Mutations in a minibinder against a Hyphomicrobiales tail terminator

The target was the tail terminator from Hyphomicrobiales.

Target sequence: MATTKREAALAALQSVIAGAYGWKLGPSRRLKLWSDVPSAMRPACFLYEGGQETYIWSESATAKRVMEVKLFIYLNAKDPSITGAALLNDVMDALDGALSISGADFTRGRNTLGGGVHHCRIDGKTLKDPGDLDGDALLIVPVKLILP

Starting minibinder sequence: GPEDERLFPRIIAEMIALAREFKADPGATPIQRGYLSAILEHLGRLAESEDRAERLALLREVDNYTLHYAAHADAEALRVWRIYKRLYKTFRRM

Computed backbone of the complex, before any changes:
């Protein structure tokens, strides 16, 4: 069975995230600081790979490789009619939809990103700042990519 | 403005105190402590700086390390992040 290349897996994830929400900036694999992204360029999304990669060995199979990608998402909640928490929930629901199991993957019981990975899911703690006092909402979402 | 000039060192001190508290927490992981150490180092340099360009460069480092701390920490990391946002906005008004 062919081993999935890391860059191909990340390109597949980036494509899926690009379609998930109406980003004004990104999704980009080069992180920009919060202070470098003006409110007018939000929603902005960055895929950050600075975490760990875990190898899981099996005597009878090639190692599974688990890559962690964090989505850094800067949102504009400056409009006083916006409830920042509702905005964060809208984004989370969009990401859930984009990373849901569908089509041929439904039979497999795993999300392959159209065949680019073994499985992909949101997995871990999210950080949610609704920005109620300053209009600057922040969402950090952990995503795991399982490569054969 | 003049009020922002008075607030800036007080917000730095507030952020230092909180970062020290979280770094001293027995539950903090080595990764969390590493980011808090980087935050404290750059805040200390920021507190000593009188040069606007140098202050901005240091604030960008603090932005980076605070974002990464938030990505690896529990909900308490929001408190550090929210102080950083106040610090940066105060700087911009100066």
């Amino acid at each position: 069975m062919a081993t999935t290349k890391r860059e191909a897996a990340l390109a597949a994830l980036q494509s899926v995230i690009a379609g998930a929400y109406g980003w004004k900036l990104g999704p980009s694999r080069r992180l920009k600081l919060w202070s470098d992204v003006p409110s007018a360029m939000r929603p902005a999304c960055f895929l950050y790979e600075g975490g760990q990669e875990t190898y899981i060995w099996s005597e009878s199979a090639t190692a599974k490789r688990v890559m962690e990608v964090k989505l850094f998402i800067y949102l504009n909640a400056k409009d006083p009619s916006i409830t920042g928490a509702a905005l964060l929930n809208d984004v989370m629901d969009a990401l859930d939809g984009a990373l849901s199991i569908s089509g041929a993957d439904f039979t497999r019981g795993r999300n392959t990103l159209g065949g680019g990975v073994h499985h992909c899911r949101i997995d871990g703690k999210t950080l949610k700042d609704p920005g109620d006092l300053d209009g600057d909402a922040l969402l950090i979402v952990p995503v795991k990519l399982i490569l054969p | 403005g003049p009020e922002d000039e008075r607030l800036f060192p007080r917000i730095i001190a507030e952020m230092i105190a909180l970062a020290r508290e979280f770094k001293a927490d027995p539950g903090a992981t080595p990764i969390q402590r590493g980011y808090l150490s980087a935050i404290l180092e750059h805040l200390g340099r920021l507190a000593e700086s009188e040069d606007r360009a140098e202050r901005l460069a240091l604030l960008r480092e603090v932005d980076n390390y605070t974002l990464h701390y938030a990505a690896h920490a529990d909900a308490e990391a929001l408190r550090v992040w929210r102080i950083y946002k106040r610090l940066y906005k105060t700087f911009r008004r100066m």

Every structure and binding effect described here was predicted by computation rather than measured.

The first design carried K89E. Lys89, on the binder's fourth helix, lay against target Trp34, formed salt bridges with Asp134 and Asp136, and hydrogen bonded to the Asp134 backbone, though it also sat near the target's Lys78. This binder was predicted to bind more weakly than the starting design. Glu89 kept none of those contacts and placed its carboxylate near Asp136, so the likely cost was a negative charge facing an already acidic patch.

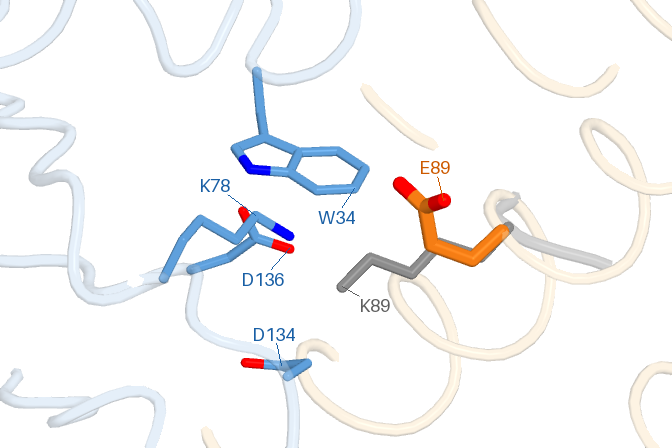
K89E beside target Trp34, Lys78, Asp134 and Asp136, with the old side chain in gray, the new one in orange and target residues in blue. Only one of the repeated predictions is pictured each time, with dashes for its possible hydrogen bonds; a bond that most other predictions lack is treated as absent in the text.

K85E made the same substitution one helical turn earlier. Binder Lys85 bridged target Asp129 and Asp134, hydrogen bonded to the backbone of Asp136 and rested on Trp34. Relative to the starting design, the mutation seemed in the prediction to strongly disfavor complex formation. The binder could not be placed reliably, leaving no new contacts to inspect, but a glutamate between those aspartates would presumably turn attraction into repulsion.

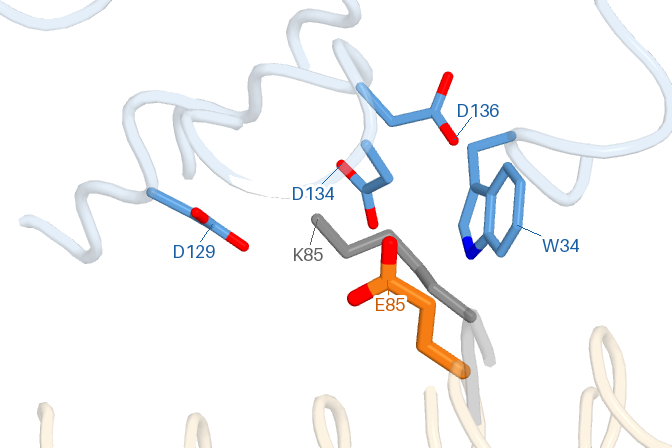
K85E with target Trp34, Asp129, Asp134 and Asp136.

A70E/D74L changed binder Ala70, which grazed target Leu127 and Ile140 from helix 3, and Asp74, a loop residue paired with target Lys125. The calculation estimated that the pair greatly diminished binding. Glu70 only brushed Leu127, and Leu74 had a marginal contact with Lys125 in place of the salt bridge. A charge beside hydrophobic side chains or a leucine with little to bury against could each have hurt, but their effects were not separated.

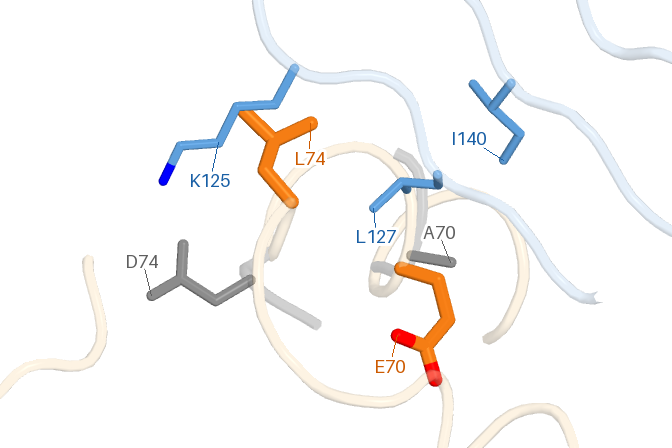
A70E/D74L near target Lys125, Leu127 and Ile140.

Next came W81V, on helix 4, where the binder's tryptophan nestled against target Trp34 and Leu138. The variant was predicted to perform far worse than the starting design. Val81 scarcely reached Leu138 and Asp129 and no longer met Trp34. Contacts along helix 3 also shifted, with binder Leu67 picking up target Leu33 and Trp34 while leaving Tyr74. Valine was probably too small to fill the space occupied by the indole ring.

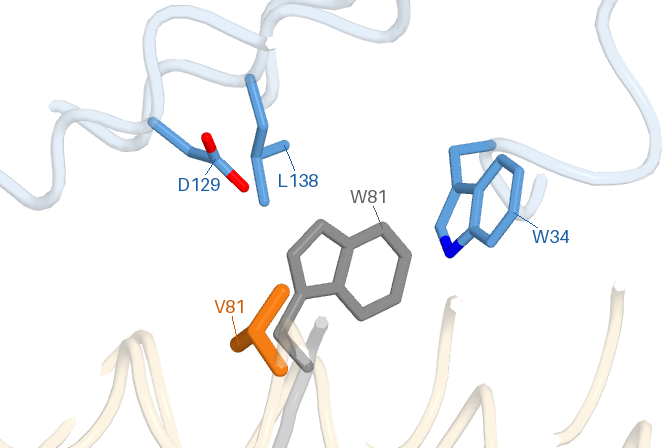
W81V with target Trp34, Asp129 and Leu138.

H68Y/Y88S altered both contacting helices. Binder His68 leaned on target Tyr48 and hydrogen bonded to it, while binder Tyr88 covered target Trp34 and Ser35. Computed binding was much weaker than for the starting design. Tyr68 still touched Tyr48 but made no hydrogen bond, and Ser88 kept contact with Trp34 alone. Binder Leu67 also lost target Leu138. Either the missing hydrogen bond or the loss of the ring at position 88 could have been responsible.

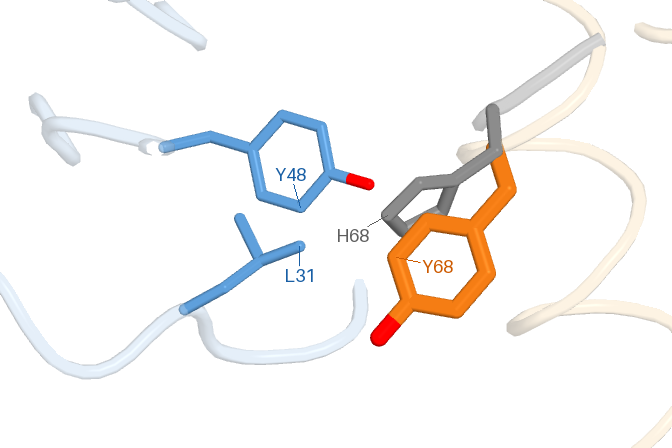
H68Y beside target Leu31 and Tyr48.

A71E replaced a binder alanine that sat against target Lys70, Phe72 and Ile140 and used its backbone to hydrogen bond to Lys70. In the model, this seemed to leave complex formation essentially unaffected, and it was not kept. Glu71 preserved those contacts and added a salt bridge to Lys70, while binder His68 lost its hydrogen bond to target Tyr48. The two changes may have cancelled, or the new ion pair may only have repaid the cost of shedding water.

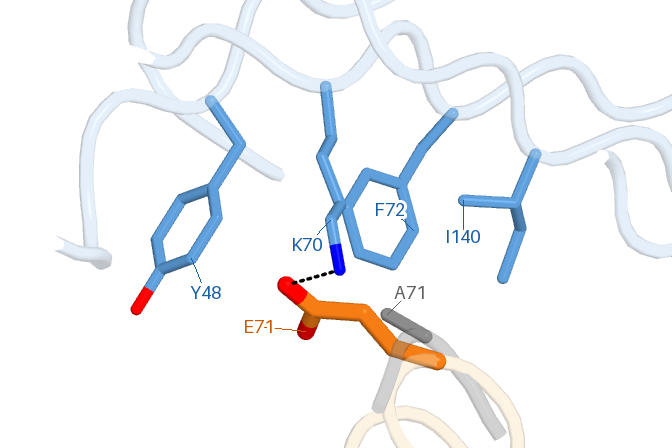
A71E among target Tyr48, Lys70, Phe72 and Ile140.

I31F/D74Q combined a change at binder Ile31, which skimmed target Gln52 from helix 2, with another at Asp74, the partner of target Lys125. The estimate was that binding hardly changed, and the starting design stayed in place. Neither new side chain held a lasting contact with the target. Unless Phe31 compensated indirectly, the Lys125 salt bridge was dispensable, which suggests that its loss alone did not explain the result for A70E/D74L.

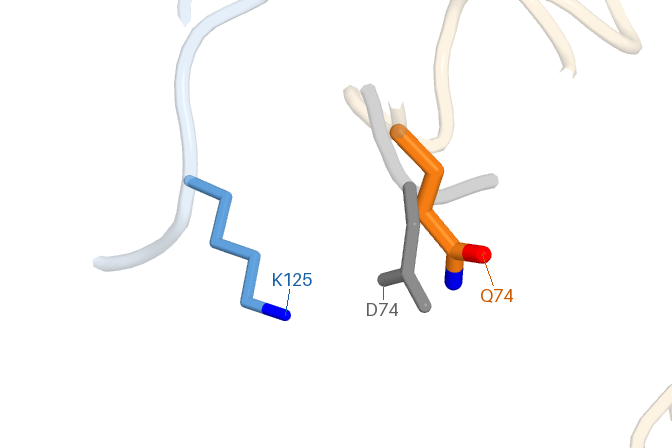
D74Q next to target Lys125.

R60Y/A70V lay entirely on helix 3. Binder Arg60 ran along target Leu33 and formed a salt bridge with Asp36, and Ala70 lightly touched target Leu127 and Ile140. In the prediction, this variant performed worse than the starting design. Tyr60 contacted Ser35 and hydrogen bonded to Asp36, Val70 settled onto Leu127, and binder Tyr84 and Tyr88 gained hydrogen bonds to Ser35. These additions may not have made up for the arginine's charge pairing and packing, although the valine could also have contributed to the decline.

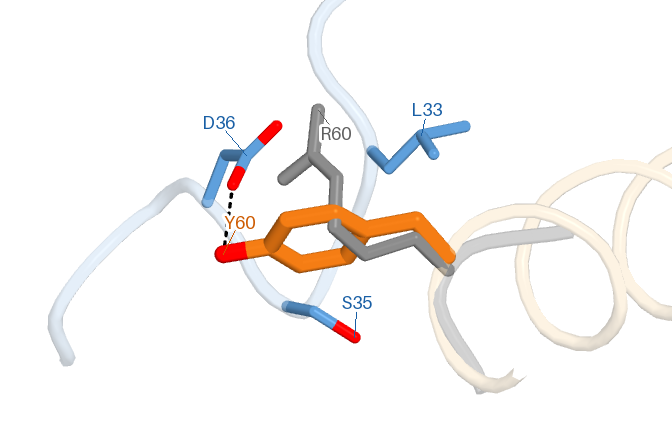
R60Y with target Leu33, Ser35 and Asp36.

I11V/A75P involved binder Ile11 in helix 1 and Ala75 at the start of helix 4, neither in steady contact with the target. This binder was predicted to bind more strongly than the starting design, so it became the best design so far and both mutations were carried forward. The new residues made no persistent target contacts either, so direct interactions did not explain the gain. Proline often suits the first turn of a helix and might have steadied the preceding loop, but neither mutation was tested alone.

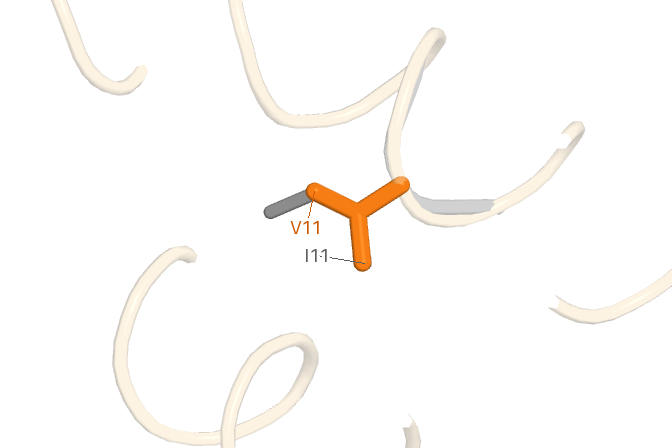
I11V in the binder, with no target residue near enough to be drawn.

On that background, A71P revisited the binder alanine facing target Lys70, Phe72 and Ile140. Relative to the best design so far, it appeared to disfavor the modelled complex. Pro71 still touched Lys70 and Ile140 but lost Phe72 and the backbone hydrogen bond, and nearby binder Ala73 came away from target Lys125, Thr126 and Leu127. Since glutamate had been tolerated here, the trouble was more likely proline's effect on the backbone at the end of helix 3 than its size.

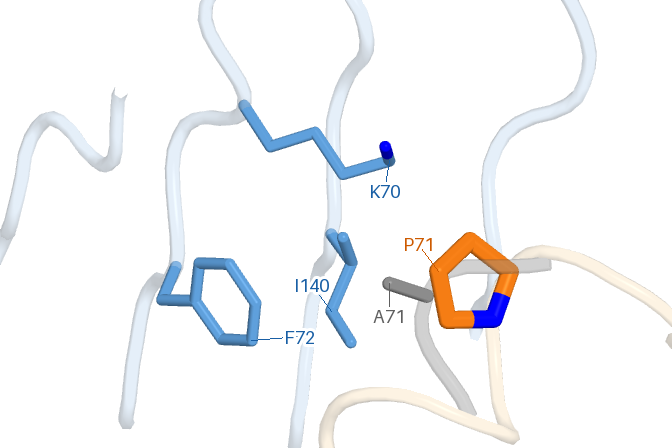
A71P against target Lys70, Phe72 and Ile140.

Y84S/K89N changed two binder residues that flanked target Trp34, with Lys89 also pairing with Asp134 and Asp136. The model estimated a large drop in binding from the best design so far. Ser84 had no stable target contact, and Asn89 only grazed Trp34 and Asp134. On helix 3, binder Asp63 also lost its hydrogen bonds to target Ser35. Uncovering Trp34 and removing a positive charge near the aspartates were both plausible causes, in unknown proportion.

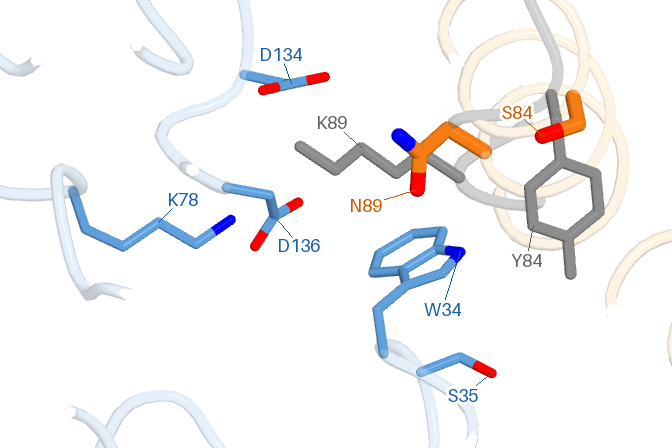
Y84S/K89N with target Trp34, Ser35, Lys78, Asp134 and Asp136.

D63E added one methylene to binder Asp63, which touched target Leu33 and hydrogen bonded to the side chain and backbone of Ser35. The variant was predicted to perform better than the best design so far and took its place, with Glu63 carried forward. The glutamate kept those interactions, packed against Trp34 and Ser35, and added a hydrogen bond to the Trp34 backbone. The extra reach probably let the carboxylate engage the free amide groups at the start of this short target helix, a natural site for a negative charge. Elsewhere, binder Trp81 gained a hydrogen bond to target Asp129, and binder Leu67 traded target Tyr74 for Leu33.

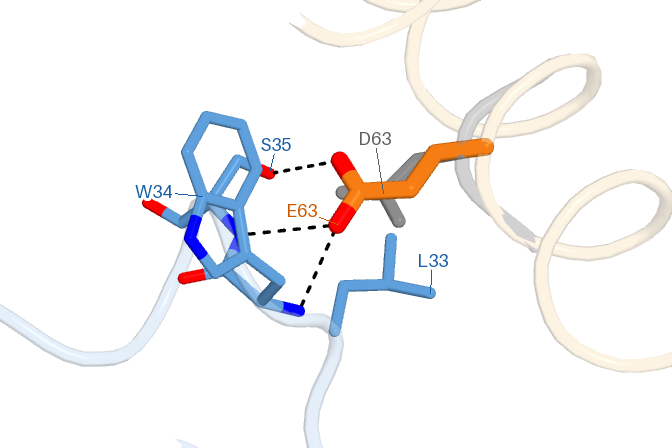
D63E beside target Leu33, Trp34 and Ser35.

N64Y changed the neighboring binder residue, an asparagine that by now made only glancing contact with target Leu33. This binder was expected to bind about as strongly as the best design so far, and the mutation was not retained. Tyr64 lay more fully against Leu33 and nothing else changed, suggesting that extra packing at this spot was worth little.

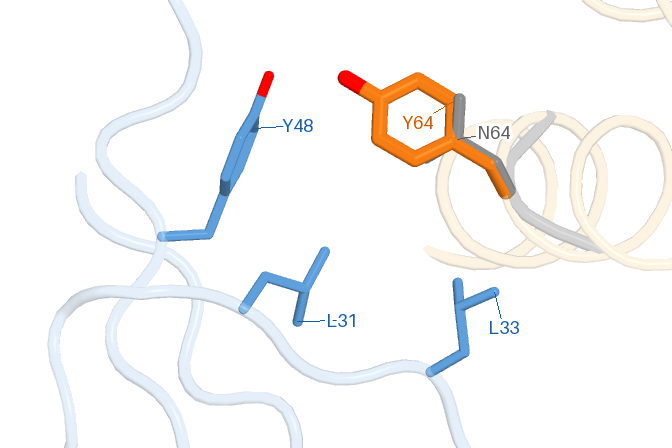
N64Y near target Leu31, Leu33 and Tyr48.

I31M/K89R returned to binder Ile31, just within reach of target Gln52, and Lys89, which rested on target Trp34 and paired with Asp134 and Asp136. Predicted complex formation seemed much the same as for the best design so far, and neither mutation was adopted. Met31 remained at the fringe of Gln52, while Arg89 lay against Asp134 without the salt bridges or the Trp34 contact. Taken with the glutamate and asparagine variants, this hinted that a positive charge near the acidic patch mattered more than any exact pairing.

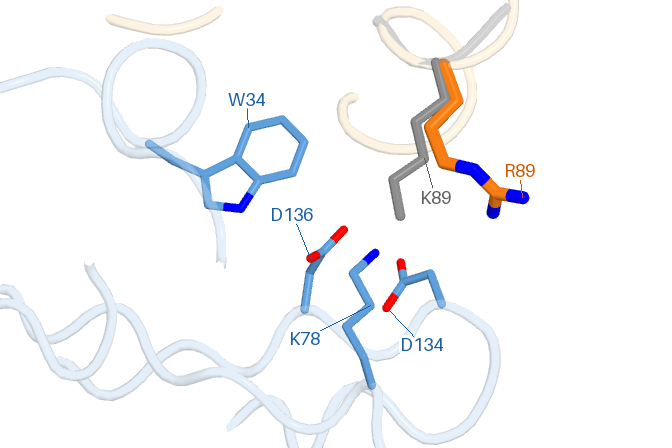
K89R with target Trp34, Lys78, Asp134 and Asp136.

Y84F removed the hydroxyl from binder Tyr84, which leaned on target Trp34. In the calculation, the variant performed on par with the best design so far, and the tyrosine stayed. Phe84 kept the Trp34 contact that serine had lost, so the ring appeared to be the useful part of this side chain.

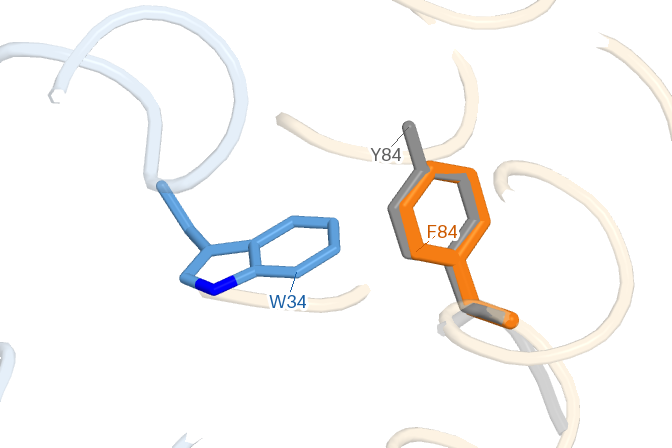
Y84F beside target Trp34.

The best design overall was I11V/D63E/A75P, which was predicted to bind better than the starting design and had a confidently modelled interface.

Final sequence: GPEDERLFPRVIAEMIALAREFKADPGATPIQRGYLSAILEHLGRLAESEDRAERLALLREVENYTLHYAAHADPEALRVWRIYKRLYKTFRRM

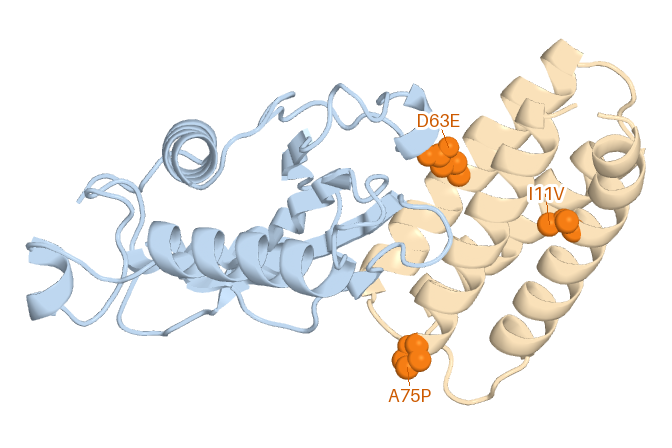
The whole final complex, with the target in pale blue, the binder in pale orange and the side chains changed by I11V/D63E/A75P as orange spheres.

The predictions favored a binder that surrounds target Trp34 with large side chains and offers positive charge to Asp129, Asp134 and Asp136. On binder helix 4, the clearest cases were the bulky Trp81 and the basic Lys85, followed by lysine or arginine at 89. Aromatic rings at 84 and 88 also appeared useful, although they were removed only in double mutants. On helix 3, glutamate was preferred to aspartate at 63, where it reached the backbone of target Trp34 and Ser35. Binder position 71 accepted alanine or glutamate, both of which kept the backbone hydrogen bond to target Lys70. Paired mutations gave more tentative support for keeping binder Arg60, His68 and Ala70, and Val11 and Pro75 were favored together without directly holding the target.

The predictions argued against acidic residues at binder positions 85 and 89, a small side chain at 81 and proline at 71. They were largely indifferent to the substitutions at 31 and 64 and to glutamine at 74, and an added salt bridge or packing contact did not by itself ensure stronger predicted binding.